Scientist: The target is a bacterial tetratricopeptide repeat protein, with this sequence: MTTLDAFRASTAGEEPPADATPALQGLWWLQRGDWTRAHECVQAHEGERDCDSVHAHLHRQEGDLSNAGYCYRRAGRAIPKDQTLEQEWAALTAEFLARR

The starting minibinder is: PKEELKEELIKAIKDYAQGKDVSKEYINELGSKLSKEDQKEVLKRAAEELGLEDAWDDAEWIFEQAGDKGFLQAVDLLAGMYREAKKQ

All structures and binding outcomes here come from computed models of the complex, not from measurements.

What happens when the binder takes A55V and M81E together?

Colleague: The modelled interface improves, and this variant becomes the current lead. In binder helix 5, M81 simply rests against target R73, whereas E81 keeps that contact and forms salt bridges with target R73 and R74. Position 55, in binder helix 4, only grazes R73 before and after, though the neighbouring D54 gains a salt bridge to it. Offering an acid to the arginines is the likely benefit, but the pairing leaves each substitution's share uncertain.

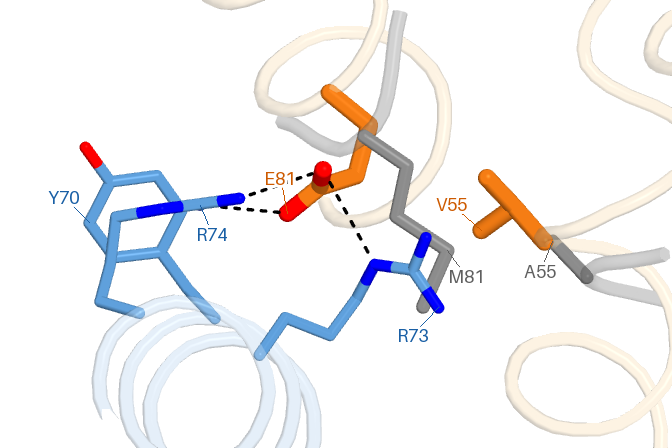
Binder M81E and A55V beside target Y70, R73 and R74, with old side chains in gray, new ones in orange and target residues in blue. Each close-up shows one of several predicted models, with close polar atoms joined by dashes; a bond that most other predictions lack is treated as absent in the text.

Scientist: Keeping both, what does L77F do?

Colleague: It brings a predicted gain and is carried forward. In binder helix 5, L77 lies over target G69. The phenylalanine covers G69 too, reaches target R73 and makes a backbone hydrogen bond to target S66. Glycine has no side chain, so it plausibly leaves room for a broad ring. Binder A66 and Q73 also settle against target L65 and D64, respectively, although the salt bridges from binder D54 and D58 to R73, and from binder E81 to target R74, disappear.

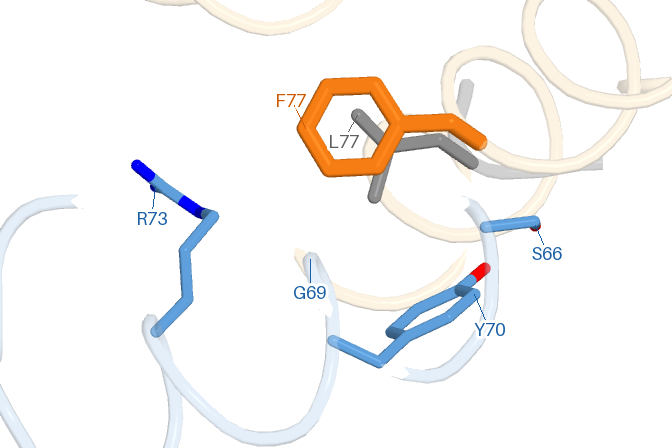
Binder L77F with target S66, G69, Y70 and R73.

Scientist: How does E81W compare with the current lead?

Colleague: The modelled interface deteriorates sharply. Tryptophan still leans on target R73 but cannot replace the glutamate's salt bridge, and binder F77 loses its contact with that arginine. New packing elsewhere, against target S66 and Y70, does not compensate. This suggests that charge matters more than bulk here.

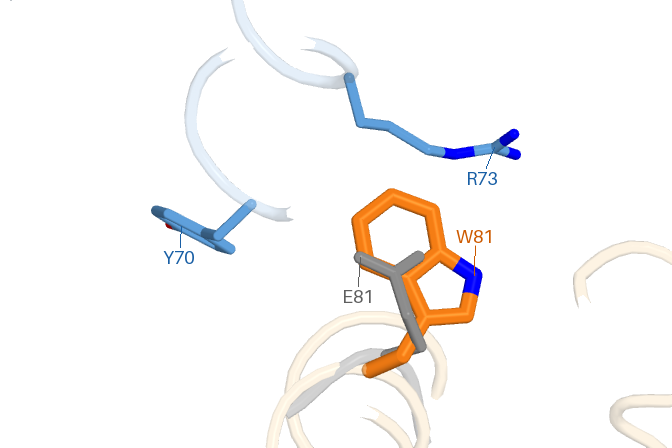
Binder E81W with target Y70 and R73.

Scientist: What about D58L with W61Y, in binder helix 4?

Colleague: That is a large predicted loss. The leucine touches target G69, R73 and I79 but gives up the aspartate's salt bridge to target K81. The tyrosine keeps the tryptophan's contacts with I79 and K81 without reaching target L65, and binder F77 parts from R73. Either the missing charge or the smaller ring could be responsible.

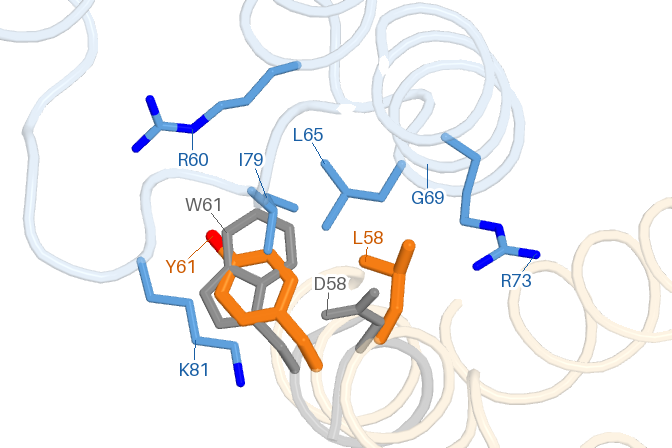
Binder W61Y and D58L with target R60, L65, G69, R73, I79 and K81.

Scientist: And Q73T, in binder helix 5?

Colleague: The modelled interface becomes far worse. Binder Q73 hydrogen-bonds to the backbone of target G63, L65 and S66, where a loop enters a helix, and lies against target D64. Threonine touches L65 and S66 but makes none of those bonds, probably because its short, branched side chain cannot reach. Binder A66 also loses contact with L65, as does binder F77 with target R73.

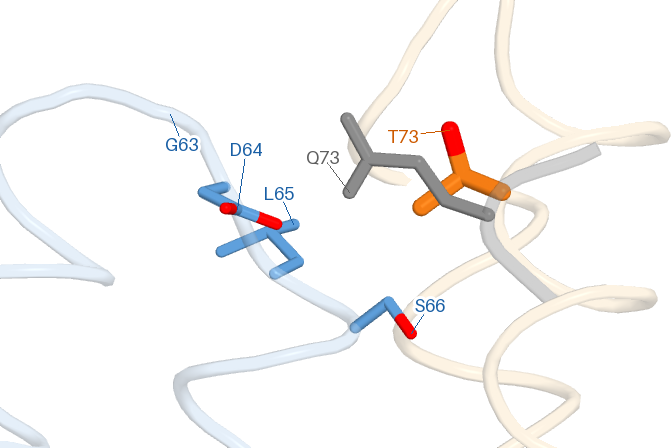
Binder Q73T with target G63, D64, L65 and S66.

Scientist: What does Q73N give at the same position?

Colleague: It also gives a large predicted loss. Asparagine retains the amide and the bonds to the backbone of target L65 and S66, but misses target G63 and D64. Binder F77 trades its hydrogen bond to S66 for simple packing. The amide alone seems insufficient without glutamine's extra methylene to position it.

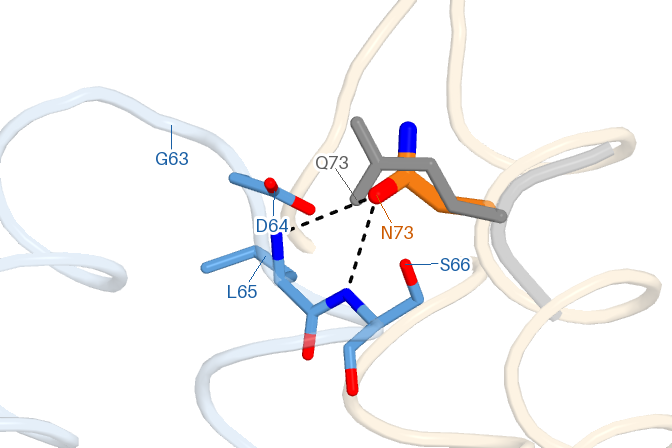
Binder Q73N with target G63, D64, L65 and S66.

Scientist: How does the D58K variant fare?

Colleague: Its modelled interface deteriorates greatly. Lysine lies along target Y72, R73 and I79, but the salt bridge to target K81 is gone. Binder W61 picks up target R60, Y72 and P80, while binder F77 loses R73. Placing a positive charge among basic residues probably costs more than the added packing returns.

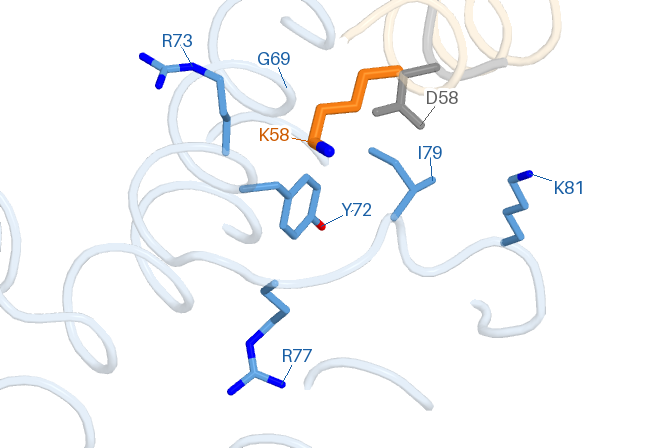
Binder D58K with target G69, Y72, R73, R77, I79 and K81.

Scientist: What happens with G80S, in binder helix 5?

Colleague: The prediction is essentially unchanged, so the current lead stays. Glycine has no consistent contact with the target, and serine only brushes target Y70, apparently too lightly to matter.

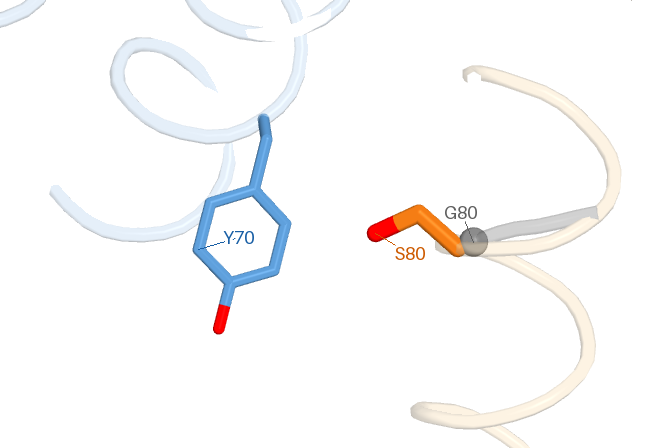
Binder G80S with target Y70.

Scientist: And W61F combined with E81M?

Colleague: Together they cause a large predicted loss. Like tyrosine, phenylalanine at binder position 61 holds target I79 and K81 but lets go of target L65. Methionine touches target R73 without a salt bridge. Binder D58 gains a bridge to R73, contact with target A78 and a hydrogen bond to the I79 backbone, yet binder A66, Q73 and F77 all lose packing. The damage cannot be assigned to either substitution alone.

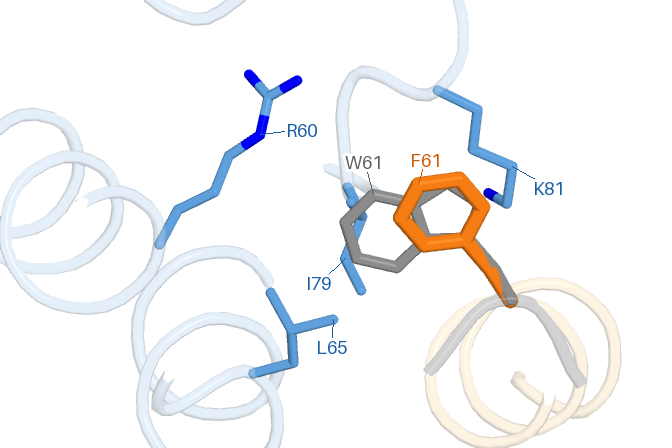
Binder W61F with target R60, L65, I79 and K81.

Scientist: What does G80I do?

Colleague: The modelled interface holds about level, and the substitution is not kept. Isoleucine sits against target Y70, which glycine does not, and binder E84 meets that ring too. Meanwhile binder A66 loses target L65, and binder F77 exchanges its hydrogen bond to target S66 for packing. These changes may cancel out.

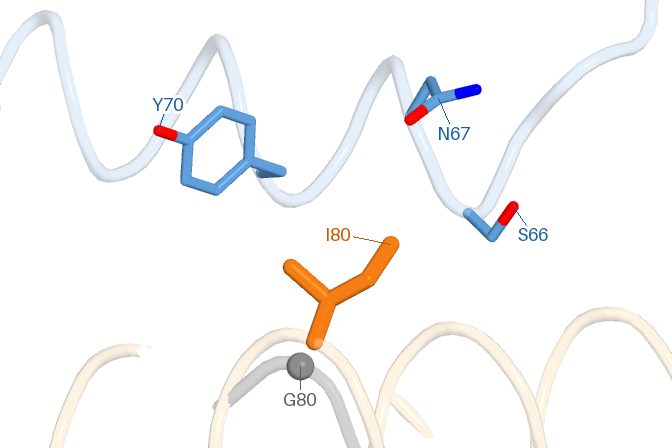
Binder G80I with target S66, N67 and Y70.

Scientist: How about E84V, a turn further along that helix?

Colleague: There is no appreciable predicted change, and the current lead keeps E84. Both glutamate and valine merely skim target Y70, so in this setting the position seems to contribute little.

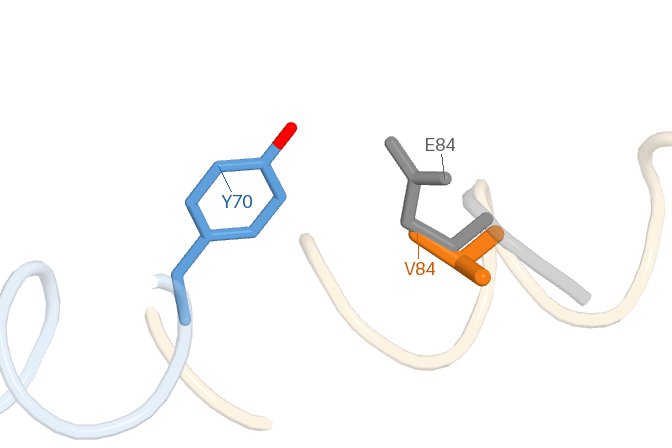
Binder E84V with target Y70.

Scientist: What comes of D57K with D58S?

Colleague: A steep predicted loss. Binder position 57 hardly reaches target K81 with either side chain. Serine at 58 forfeits the salt bridge to K81 and most of the contact with target I79. Binder D54 regains its bridge to target R73, but binder F77 loses that arginine and binder Q73 loses target D64. Removing D58 is a plausible cause, though the added lysine may also disfavor this basic surface.

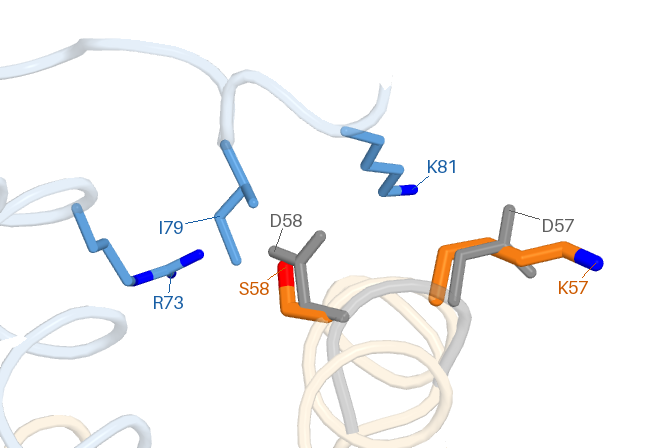
Binder D58S and D57K with target R73, I79 and K81.

Scientist: And the E81P variant?

Colleague: The modelled interface deteriorates, though less than with tryptophan. The glutamate's packing and salt bridge with target R73 give way to a glancing contact. Proline can also strain a helix, but the missing acid is what the two substitutions share.

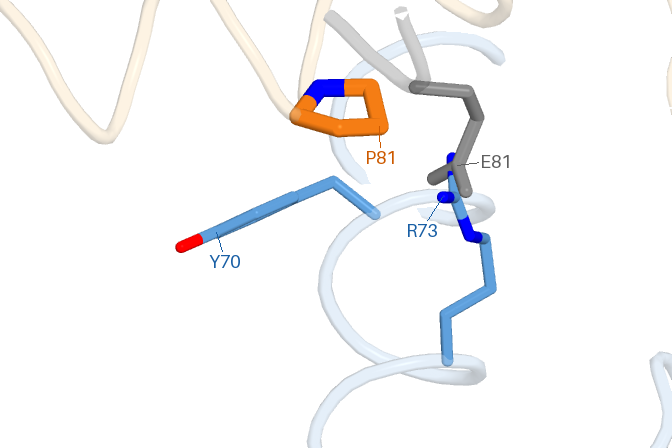
Binder E81P with target Y70 and R73.

Scientist: What is the effect of I62L, in binder helix 4?

Colleague: The predicted loss is large. Both isomers touch target L65, so the direct contact does not explain it. Elsewhere, binder A66 separates from L65, binder Q73 from target D64, and binder F77 loses its hydrogen bond to target S66. Isoleucine's branching may help seat the surrounding residues.

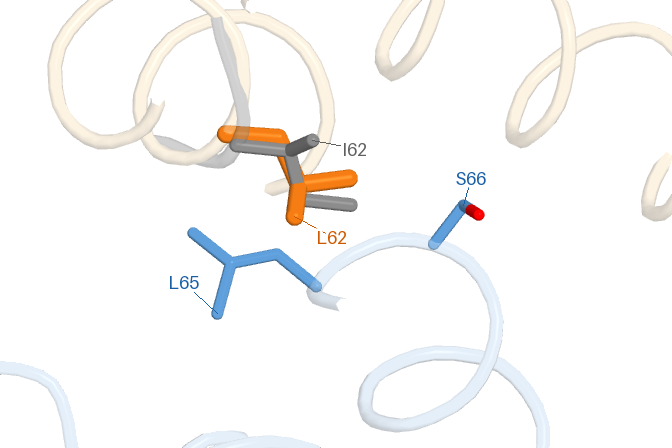
Binder I62L with target L65 and S66.

Scientist: How do D57Q and F77H do together?

Colleague: They make the modelled interface much poorer. Binder position 57 remains at the fringe of target K81. Histidine still covers target G69 but lacks the phenylalanine's contact with target R73 and its backbone hydrogen bond to target S66. The smaller, more polar ring is the likelier cause, although no variant isolates it.

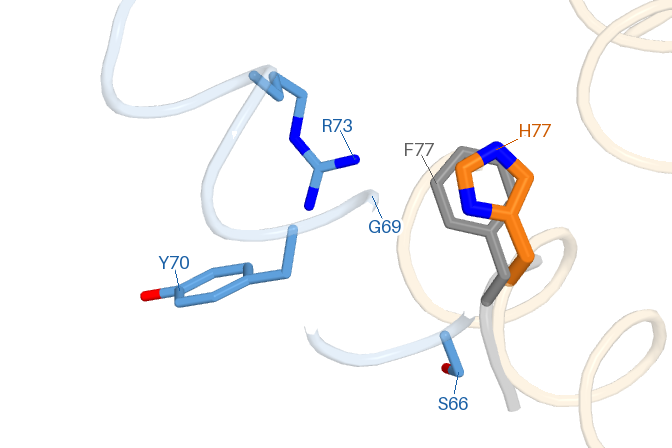
Binder F77H with target S66, G69, Y70 and R73.

Scientist: What about G80L?

Colleague: This is a predicted gain, and the variant becomes the current lead. Where glycine offers no lasting contact, leucine nestles against target N67 and Y70. Salt bridges return between binder D54 and target R73, and between binder E81 and target R74. As with isoleucine, binder A66 loses target L65 and binder F77 swaps its hydrogen bond to target S66 for packing. Neither serine nor isoleucine engages N67, so leucine's shape may be what distinguishes it.

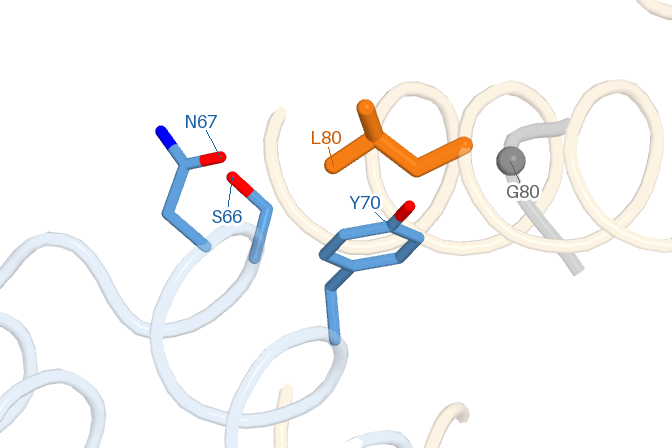
Binder G80L with target S66, N67 and Y70.

Scientist: On that background, what do D57Q and I62K do?

Colleague: The modelled interface deteriorates severely. The binder can no longer be placed reliably on the target, so there are no new contacts to interpret. In the current lead, I62 meets target L65 while D57 scarcely reaches target K81. A charge against that leucine could be disruptive, but this is an inference from paired substitutions.

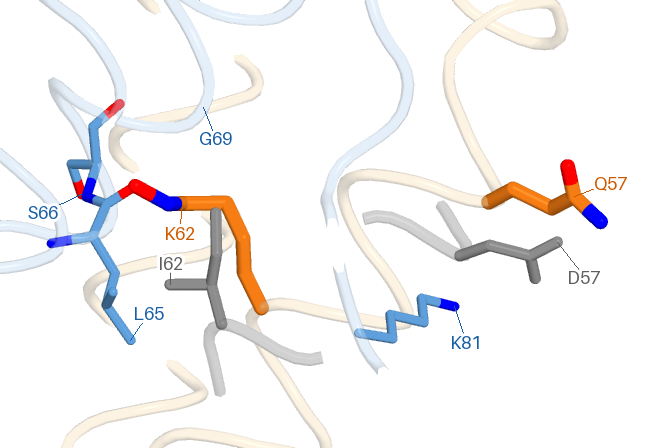
Binder I62K and D57Q with target L65, S66, G69 and K81.

Scientist: And E84N?

Colleague: The prediction stays about the same, so the substitution is not carried forward. With L80 in place, binder E84 lies against target Y70 and R74, with a hydrogen bond to the tyrosine and a salt bridge to the arginine. Asparagine preserves everything except the bridge, which therefore appears dispensable.

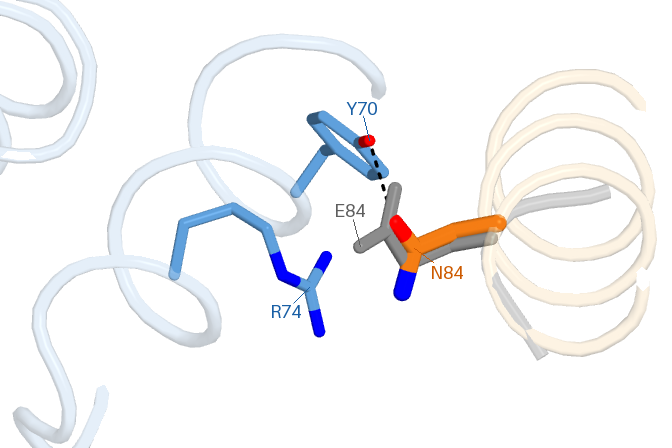
Binder E84N with target Y70 and R74.

Scientist: Which design is best overall?

Colleague: The variant carrying A55V, L77F, G80L and M81E, whose interface is confidently predicted and far better than the modelled starting one. Its sequence is: PKEELKEELIKAIKDYAQGKDVSKEYINELGSKLSKEDQKEVLKRAAEELGLEDVWDDAEWIFEQAGDKGFLQAVDFLALEYREAKKQ

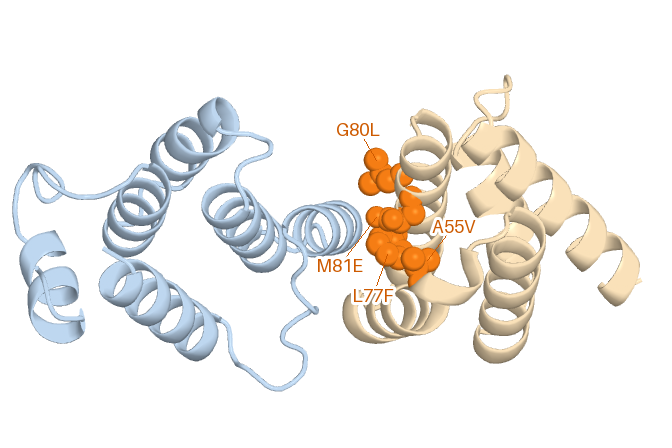
The whole final complex, with the target in pale blue, the binder in pale orange and side chains that differ from the start as orange spheres.

Scientist: So what does this target want from a binder?

Colleague: The predictions favor closely fitted nonpolar side chains flanked by acids. On binder helix 4, that means aspartate at 58 for target K81, tryptophan at 61 to span target L65, I79 and K81, and isoleucine at 62 against L65. On binder helix 5, they favor glutamine at 73 for the backbone of target G63, L65 and S66, phenylalanine at 77 over target G69 and R73, leucine at 80 against target N67 and Y70, and glutamate at 81 for target R73 and R74. Binder D54 and V55 also meet R73, though their own contributions are not isolated, and binder position 84 looks tolerant.

The predictions disfavor removing the acids at binder positions 58 and 81, shortening the side chain at 73, or exchanging isoleucine at 62 even for leucine. Smaller rings at 61 and histidine at 77 also look unfavorable, although that evidence comes from paired substitutions. In these models, extra packing does not make up for losing a well-placed charge or the glutamine's hydrogen bonds to the target backbone.